The target is ribosomal protein S18 acetylase RimI from Bacillales.

Target sequence: MIVRRAEAGDERGMAAVHVESWKTTYRGIVSDKYLESLKIEEREESWKKGIFHTKAFVAEKERGIVGFANGGRERSGNYPGYDGELYAIYLLKECQGQGAGHELVRQVAIALNHMGFGAMLVRVLRNNPSRYFYEALGGIRIGTERIEIGGDLLEEWVYGWPDLNVLDDEGGEK

Starting binder sequence: SLAFEILYYLVSEVNNYIMIMSSEEIQKIAKEIKDFLFENFDLSEEEKEEVKEILQKLRDDSYYFRQ

Backbone model:
Amino acid sequence: MIVRRAEAGDERGMAAVHVESWKTTYRGIVSDKYLESLKIEEREESWKKGIFHTKAFVAEKERGIVGFANGGRERSGNYPGYDGELYAIYLLKECQGQGAGHELVRQVAIALNHMGFGAMLVRVLRNNPSRYFYEALGGIRIGTERIEIGGDLLEEWVYGWPDLNVLDDEGGEK
Amino acid sequence: SLAFEILYYLVSEVNNYIMIMSSEEIQKIAKEIKDFLFENFDLSEEEKEEVKEILQKLRDDSYYFRQ
Repeated sequence: MIVRRAEAGDERGMAAVHVESWKTTYRGIVSDKYLESLKIEEREESWKKGIFHTKAFVAEKERGIVGFANGGRERSGNYPGYDGELYAIYLLKECQGQGAGHELVRQVAIALNHMGFGAMLVRVLRNNPSRYFYEALGGIRIGTERIEIGGDLLEEWVYGWPDLNVLDDEGGEK
Repeated sequence: SLAFEILYYLVSEVNNYIMIMSSEEIQKIAKEIKDFLFENFDLSEEEKEEVKEILQKLRDDSYYFRQ
């Protein structure tokens, strides 16, 4: 398994991982109606529009893309000192626990550091157990937000890395 | 209709940037699109509900790209 920068042509593989991961991760948290509405073809078109708007990386095996992460400038402006943001990270379930998640985050952090950002944050639904992954990477809880998805009001926790250099270490699995 | 042609065009333009926009920006723009269409076109109640549904999908999709 290798981690590399996303390239033109990766959009379908990224969309497939994204849709599959959403349907498995958010079952019981996000409405079934919204999850059933997710179509790979539509999400592929979204990635074609935006793949190079963000700092995006893929995890690749011989048979294709099995994970991705992306990041960029923090979008809300509500967290002084946190200029960077990890927008998304997903791995197919069978590929988790092999260090690819940490490597994806590390590559995003390096790219954000090259943009001049020394810190980043991530948003995660309170009920998403993936929040423990961020804690294991040294993320600290810096806030709470509420969002609406499919008509449901949900709580997000915000984790921050005030010094991105802590993510430059190899050591974690995911 | 012209109203729905405008709606689809504006939604498509917002979708070009959905990965880098905040939820607040998306919510504000969705409201502005709705208000513009409701103020400038004589829409049936059924058409108004359809506009609201399309704009709700836009707001829901903004979160899809945040996680």

All structures and binding outcomes described here are computational predictions, and none has been measured experimentally.

Round 1 makes the binder substitution D60P in the starting design, which is the first parent sequence. D60, in helix 3, lies against target Y34 and I149 and hydrogen-bonds to the backbone of target G150. The variant ranks lower, and the model cannot place it reliably on the target. Proline cannot make the side-chain hydrogen bond and probably also distorts the helix.

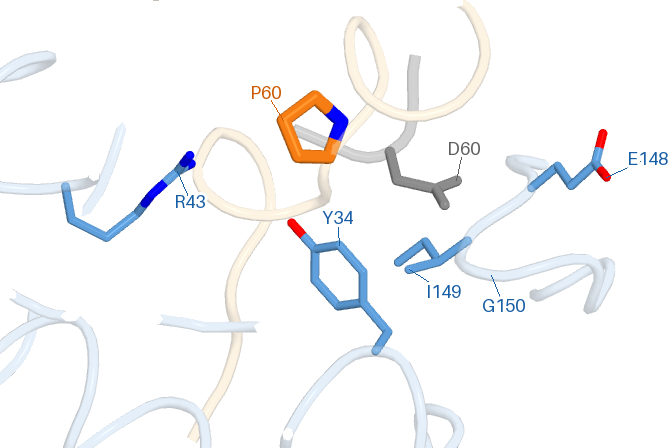
D60P superposed on the parent's pose, with the old side chain in gray, the new one in orange and target residues, including Y34, I149 and G150, in blue. The close-ups each come from a single predicted structure, whose polar contacts are dashed; the discussion ignores those that don't recur across predictions.

Round 2 tests Y64E. Binder Y64, in helix 3, rests among target H18, W22, L38 and R43 and hydrogen-bonds to H18 and the V19 backbone. The ranking is essentially unchanged, so the parent sequence stays. Glutamate gives up L38 and the tyrosine's side-chain hydrogen bonds, but forms a salt bridge with target R43 and a hydrogen bond to target Y34. These gains may offset the loss of the ring.

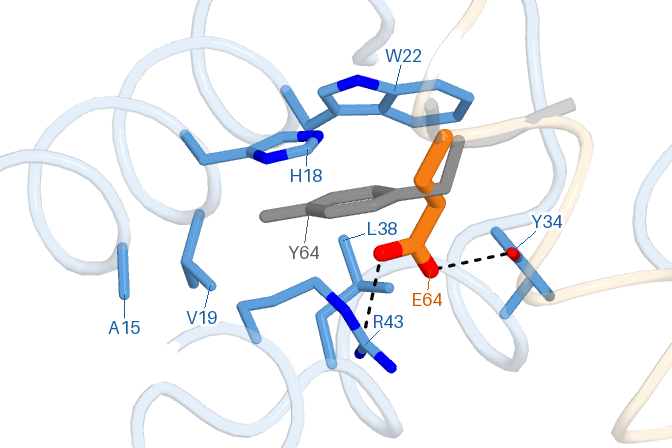
Y64E with target H18, W22, Y34, L38 and R43.

Round 3 introduces S22E in the binder loop after helix 1, where serine touches target R75. By the score, the variant is on a par with the parent sequence and is not adopted. Glutamate reaches target S76 as well as R75 but forms no salt bridge, which may be why its charge brings no benefit.

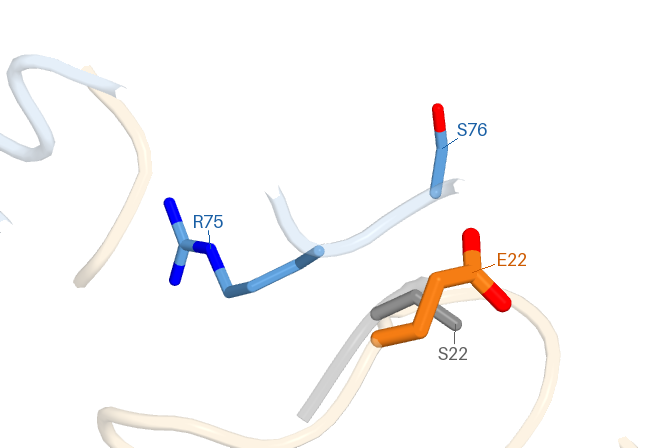
S22E with target R75 and S76.

Round 4 combines N15E+E24G+K57V+D61M. Binder N15 and E24 only graze target K49 and N78, respectively. In helix 3, K57 forms a salt bridge with target E42, while D61 pairs with target R43 and hydrogen-bonds to target Y34. This variant is less likely to bind, by the model. E15 gains a salt bridge to target K49, but G24 and V57 make no lasting contact and M61 hardly reaches the target. The lost polar links of helix 3 may outweigh the gain, although no single substitution can be blamed.

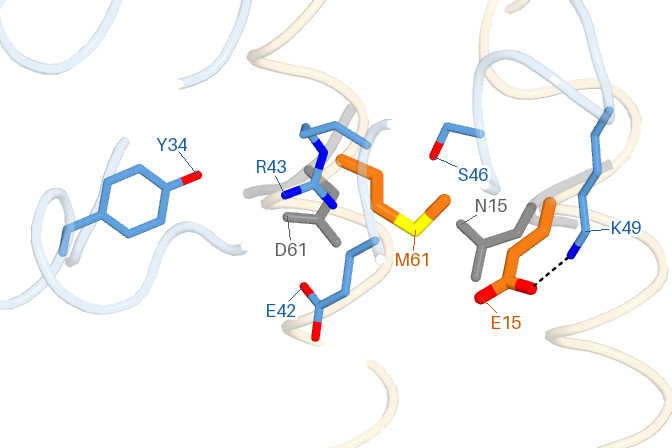
D61M and N15E with target Y34, E42, R43, S46 and K49.

Round 5 applies Y17R+M21E+K57E+Y63D. Binder Y17 leans on target H53, M21 brushes target R75, K57 pairs with target E42, and Y63 covers target I147 and I149. The combination ranks far lower and yields no dependable complex. Plausible contributors are a negative charge facing target E42 and another on the nonpolar isoleucine patch, but their effects cannot be separated.

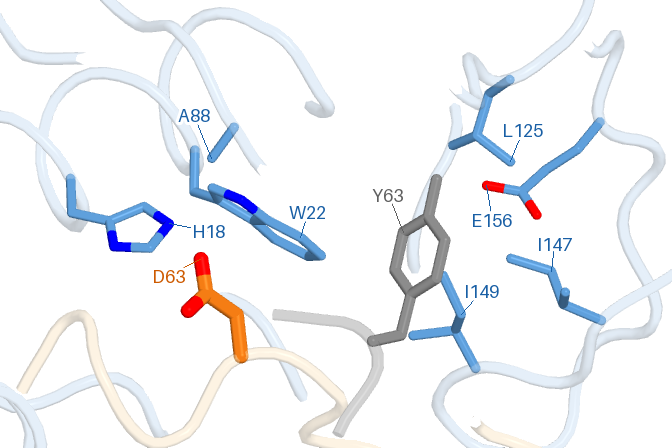
Y63D superposed on the parent's pose, with target residues including I147 and I149.

Round 6 examines I20W at the end of binder helix 1, where isoleucine sits against target H53. The result is inferior by the score, and its binding mode is uncertain. The much larger indole may not fit where the branched side chain does.

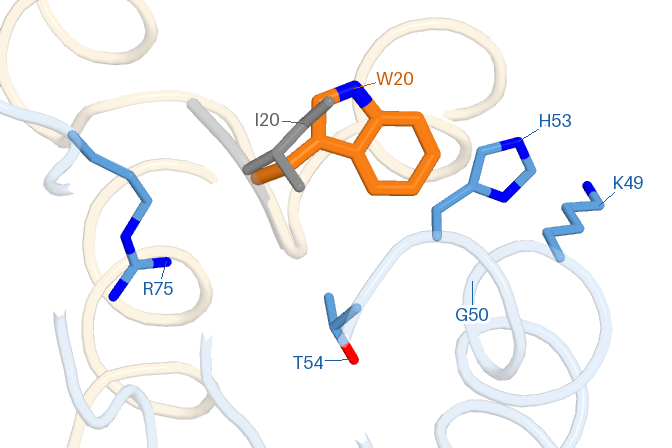
I20W with target K49, G50, H53, T54 and R75.

In round 7, E24L changes a residue of binder helix 2 that has only marginal contact with target N78. The model rates this variant as less likely to bind and finds no convincing placement for it. So faint an original contact does not explain the result.

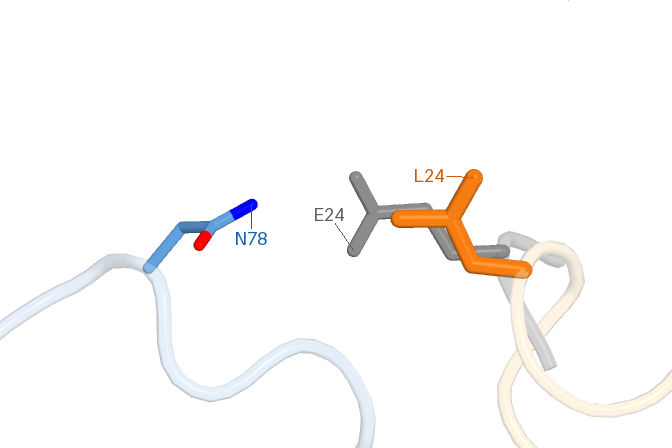
E24L with target N78.

Round 8 tests K57N alone. Binder K57 pairs with target E42 while lying near the like charge of target R43. The variant ranks below the parent sequence. Asparagine, shorter and neutral, makes no sustained contact with the target, suggesting that the salt bridge is worth more than any relief from repulsion.

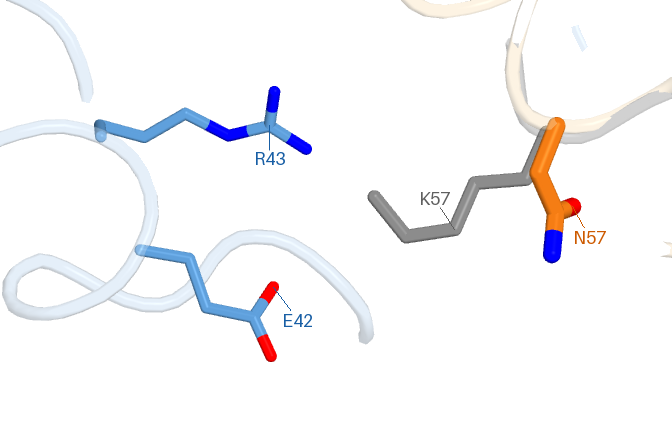
K57N with target E42 and R43.

Round 9 makes Q67S at the binder's C terminus. Q67 touches target W22, hydrogen-bonds to target E156, and uses its backbone to bond with target Y87 and Y90. The score is about level, and the substitution is not kept. Serine retains the Y87 link, adds backbone bonds to target Y26 and R123, and hydrogen-bonds to target Y134. The terminus appears to trade one polar network for a comparable one.

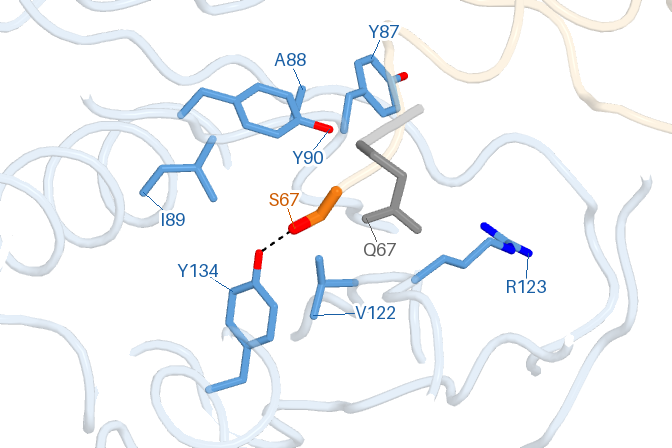
Q67S with target Y87, Y90, R123 and Y134.

Round 10 introduces F65M in the binder's C-terminal tail, where phenylalanine nestles against target H18, S46 and W47. By the model, the variant is about as likely to bind as the parent sequence, which is retained. Methionine lies against target R43 and S46 instead, and binder R66 gains a backbone hydrogen bond to target R75. An aromatic ring therefore seems dispensable here.

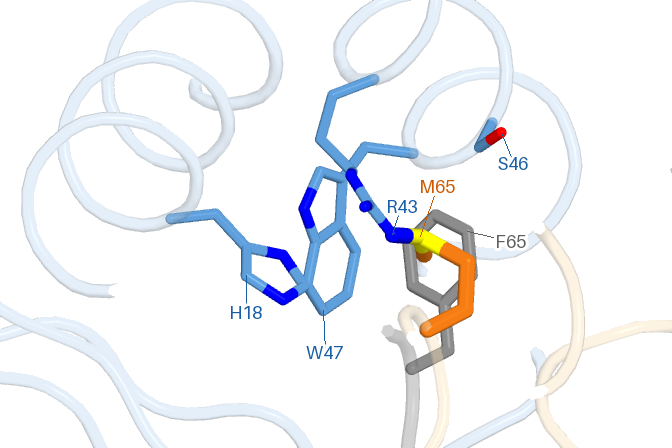
F65M with target H18, R43, S46 and W47.

Round 11 examines L10N in binder helix 1, at a position with no persistent target contact. The variant ranks higher and becomes the parent sequence. Asparagine does not engage the target either, but in the tail the binder F65 backbone now hydrogen-bonds to target R75, and binder Q67 to the backbone of target L125. The effect is presumably indirect, and the contacts do not show how it arises.

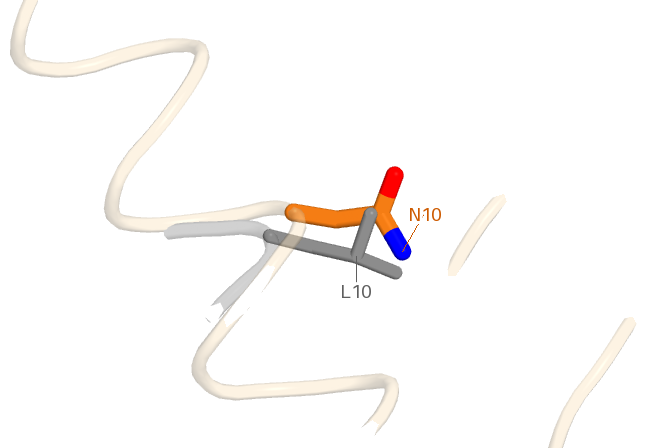
L10N, with no target residue close enough to be drawn.

Round 12 applies K57M to the binder lysine that pairs with target E42. The variant is markedly inferior by the score. Methionine settles against target Y34 with no salt bridge, and binder Q67 loses its contacts with target W22 and L125. Since methionine is nearly as long as lysine, this result and K57N together point to the positive charge as the important feature.

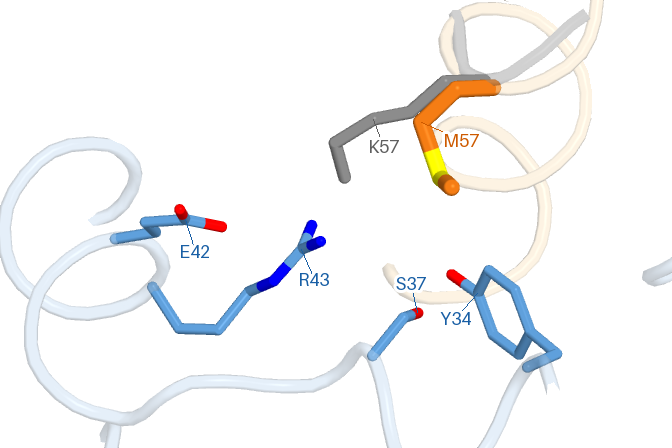
K57M with target Y34, S37, E42 and R43.

Round 13 tests Y64L, replacing the binder tyrosine lodged among target H18, W22, L38 and R43. The variant is more likely to bind, by the model, and is carried forward with L10N. Leucine keeps the backbone hydrogen bond to H18 and the packing against W22, L38 and R43, while binder N16, M19 and F65 gain contacts with target K49, T54 and W47, respectively. As Y64E also suggested, the tyrosine's side-chain hydrogen bonds seem unnecessary. A compact nonpolar group may fill this pocket while letting its neighbours seat better.

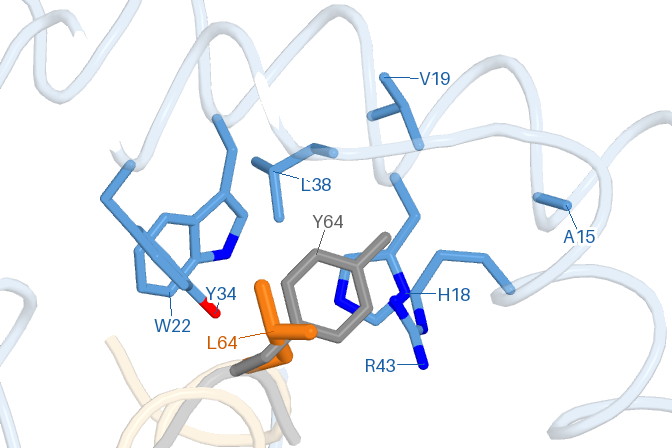
Y64L with target H18, W22, L38 and R43.

Round 14 makes R66I in the tail. Binder R66 forms salt bridges with target E145 and E156, despite the nearby positive charges of target R75 and R123. The variant ranks lower. Isoleucine lies against target R123 and L125 and its backbone bonds to target Y87 and Y90, but both salt bridges disappear. Nonpolar contact apparently cannot replace them.

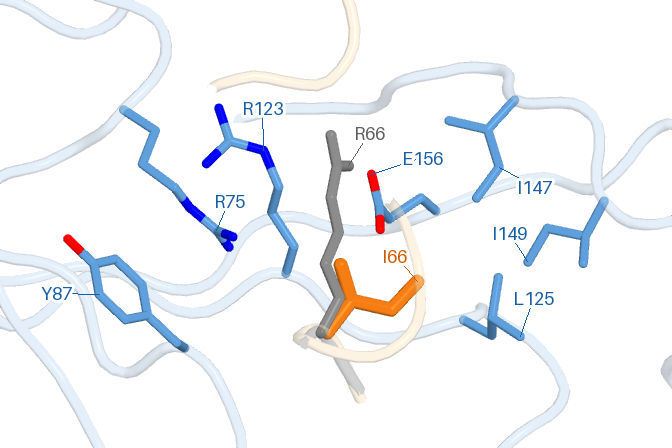
R66I with target Y87, R123, L125 and E156.

Round 15 combines I18L+M21V+K57G+Y63M. Binder I18 has no regular target contact, M21 skims target R75, K57 pairs with target E42, and Y63 rests on target I147 and I149. By the model, binding is much less likely, and no trustworthy pose emerges. Glycine removes the charge at position 57 and may loosen helix 3, though the other substitutions could also contribute.

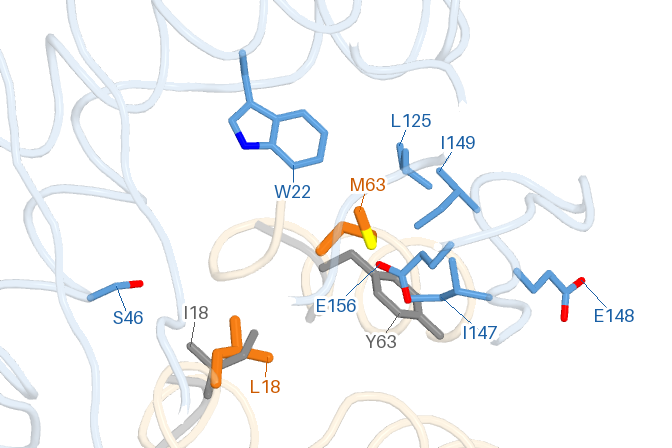
Y63M and I18L with target residues including S46, I147 and I149.

Round 16 introduces Y17H+I20L+L64E+R66V. Binder Y17 and I20 both touch target H53, L64 occupies the pocket by target W22 and L38, and R66 pairs with target E145 and E156. The set is far inferior by the score. L20 still meets target H53, but H17 loses its hold. E64 again pairs with target R43 and leaves L38, while V66 makes only glancing contacts. The missing salt bridges at position 66 echo R66I and are probably part of the cause.

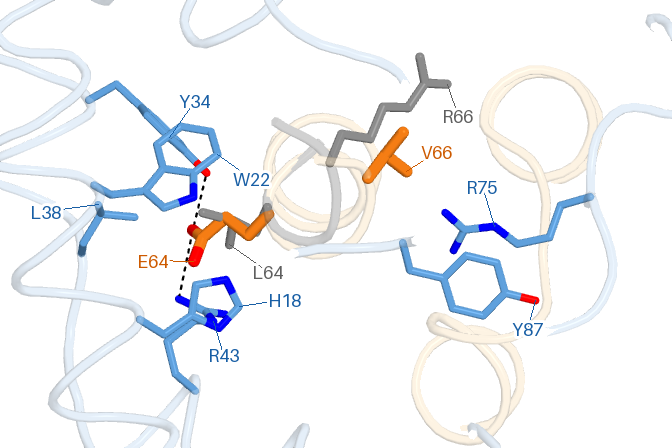
L64E and R66V with target W22, Y34, L38, R43, R75 and Y87.

Round 17 applies Q27R+K57R+F65Y+Q67N. Binder Q27 has no stable target contact, K57 pairs with target E42, and F65 lies against target H18 and W47. In this parent sequence, Q67 sits among target A88, I89, Y90, V124 and Y134. The variant is superior by the score, and all four substitutions are carried forward. R27 stays clear of the target. R57 keeps the salt bridge, adds hydrogen bonds to target S37 and lies against target Y34. Y65 preserves the ring contacts and hydrogen-bonds to target S46, while N67 bonds to the backbone of target Y87, I89, R123 and L125. Adding hydrogen bonds while conserving charge and packing is a plausible explanation, but the credit belongs to the set.

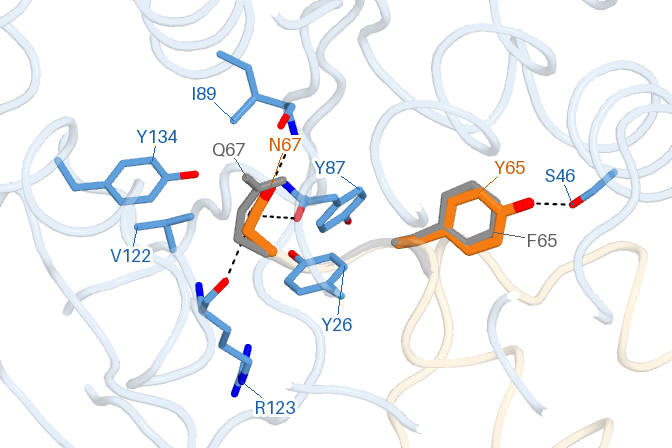
Q67N and F65Y with target S46, Y87, I89 and R123.

Round 18 tests N16H+Y63M+L64T+N67K. The backbone of binder N16 hydrogen-bonds to target H53, Y63 covers target I147 and I149, L64 fills the pocket by target W22 and L38, and N67 bonds to the backbone of the target's strands. The variant ranks much lower. M63 keeps both isoleucine contacts, but H16 scarcely meets the target, and T64 loses target L38 while hydrogen-bonding to R43. K67 finds target V124 and S130 yet gives up most of the asparagine's network. A poorer fit at positions 64 and 67 is a likely factor, though neither is isolated.

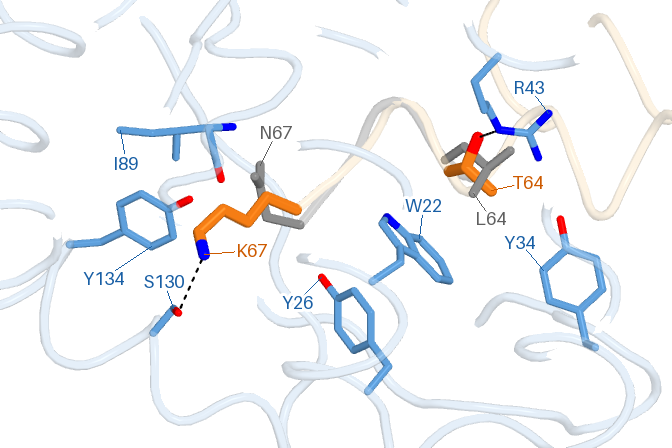
N67K and L64T with target W22, Y34, R43, I89 and S130.

The best design overall comes from round 17 and carries L10N+Q27R+K57R+Y64L+F65Y+Q67N. It ranks far above the starting design, and its interface is predicted with confidence.

Final binder sequence: SLAFEILYYNVSEVNNYIMIMSSEEIRKIAKEIKDFLFENFDLSEEEKEEVKEILQRLRDDSYLYRN

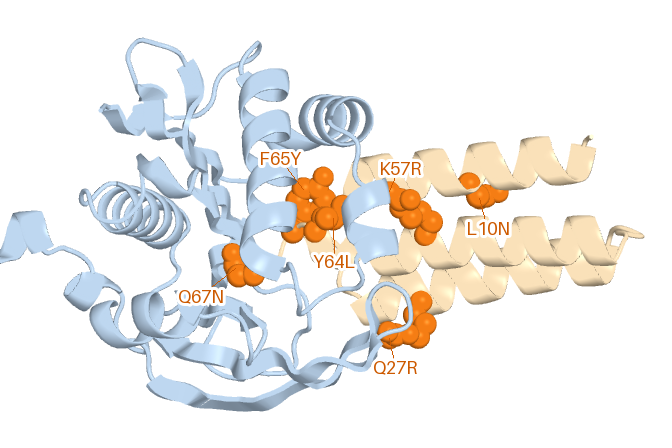
The final complex, with the target in pale blue, the binder in pale orange and the side chains that differ from the start as orange spheres.

Against RimI, the predictions favor an interface carried mainly by binder helix 3 and the C-terminal tail. They call for a long, positively charged side chain at position 57, facing target E42, and for arginine at 66, facing target E145 and E156. Position 64 does best with leucine against target W22 and L38, although tyrosine and glutamate are tolerated. Position 65 accepts a large nonpolar or aromatic group, with tyrosine able to reach target S46, and position 67 suits a compact polar residue that bonds to the target's strands. The best design also keeps D60 and D61 against target Y34, and Y63 over target I147 and I149, though positions 61 and 63 are varied only in combinations. A second patch comes from helix 1, where binder N16, Y17 and I20 meet target H53 and binder M19 lies against target W47, G50 and T54.

The predictions disfavor removing the charge at binder position 57 or 66, proline at 60, tryptophan at 20 and leucine at 24. Positions with little or no target contact can still matter: the model prefers a polar residue to leucine at both 10 and 24.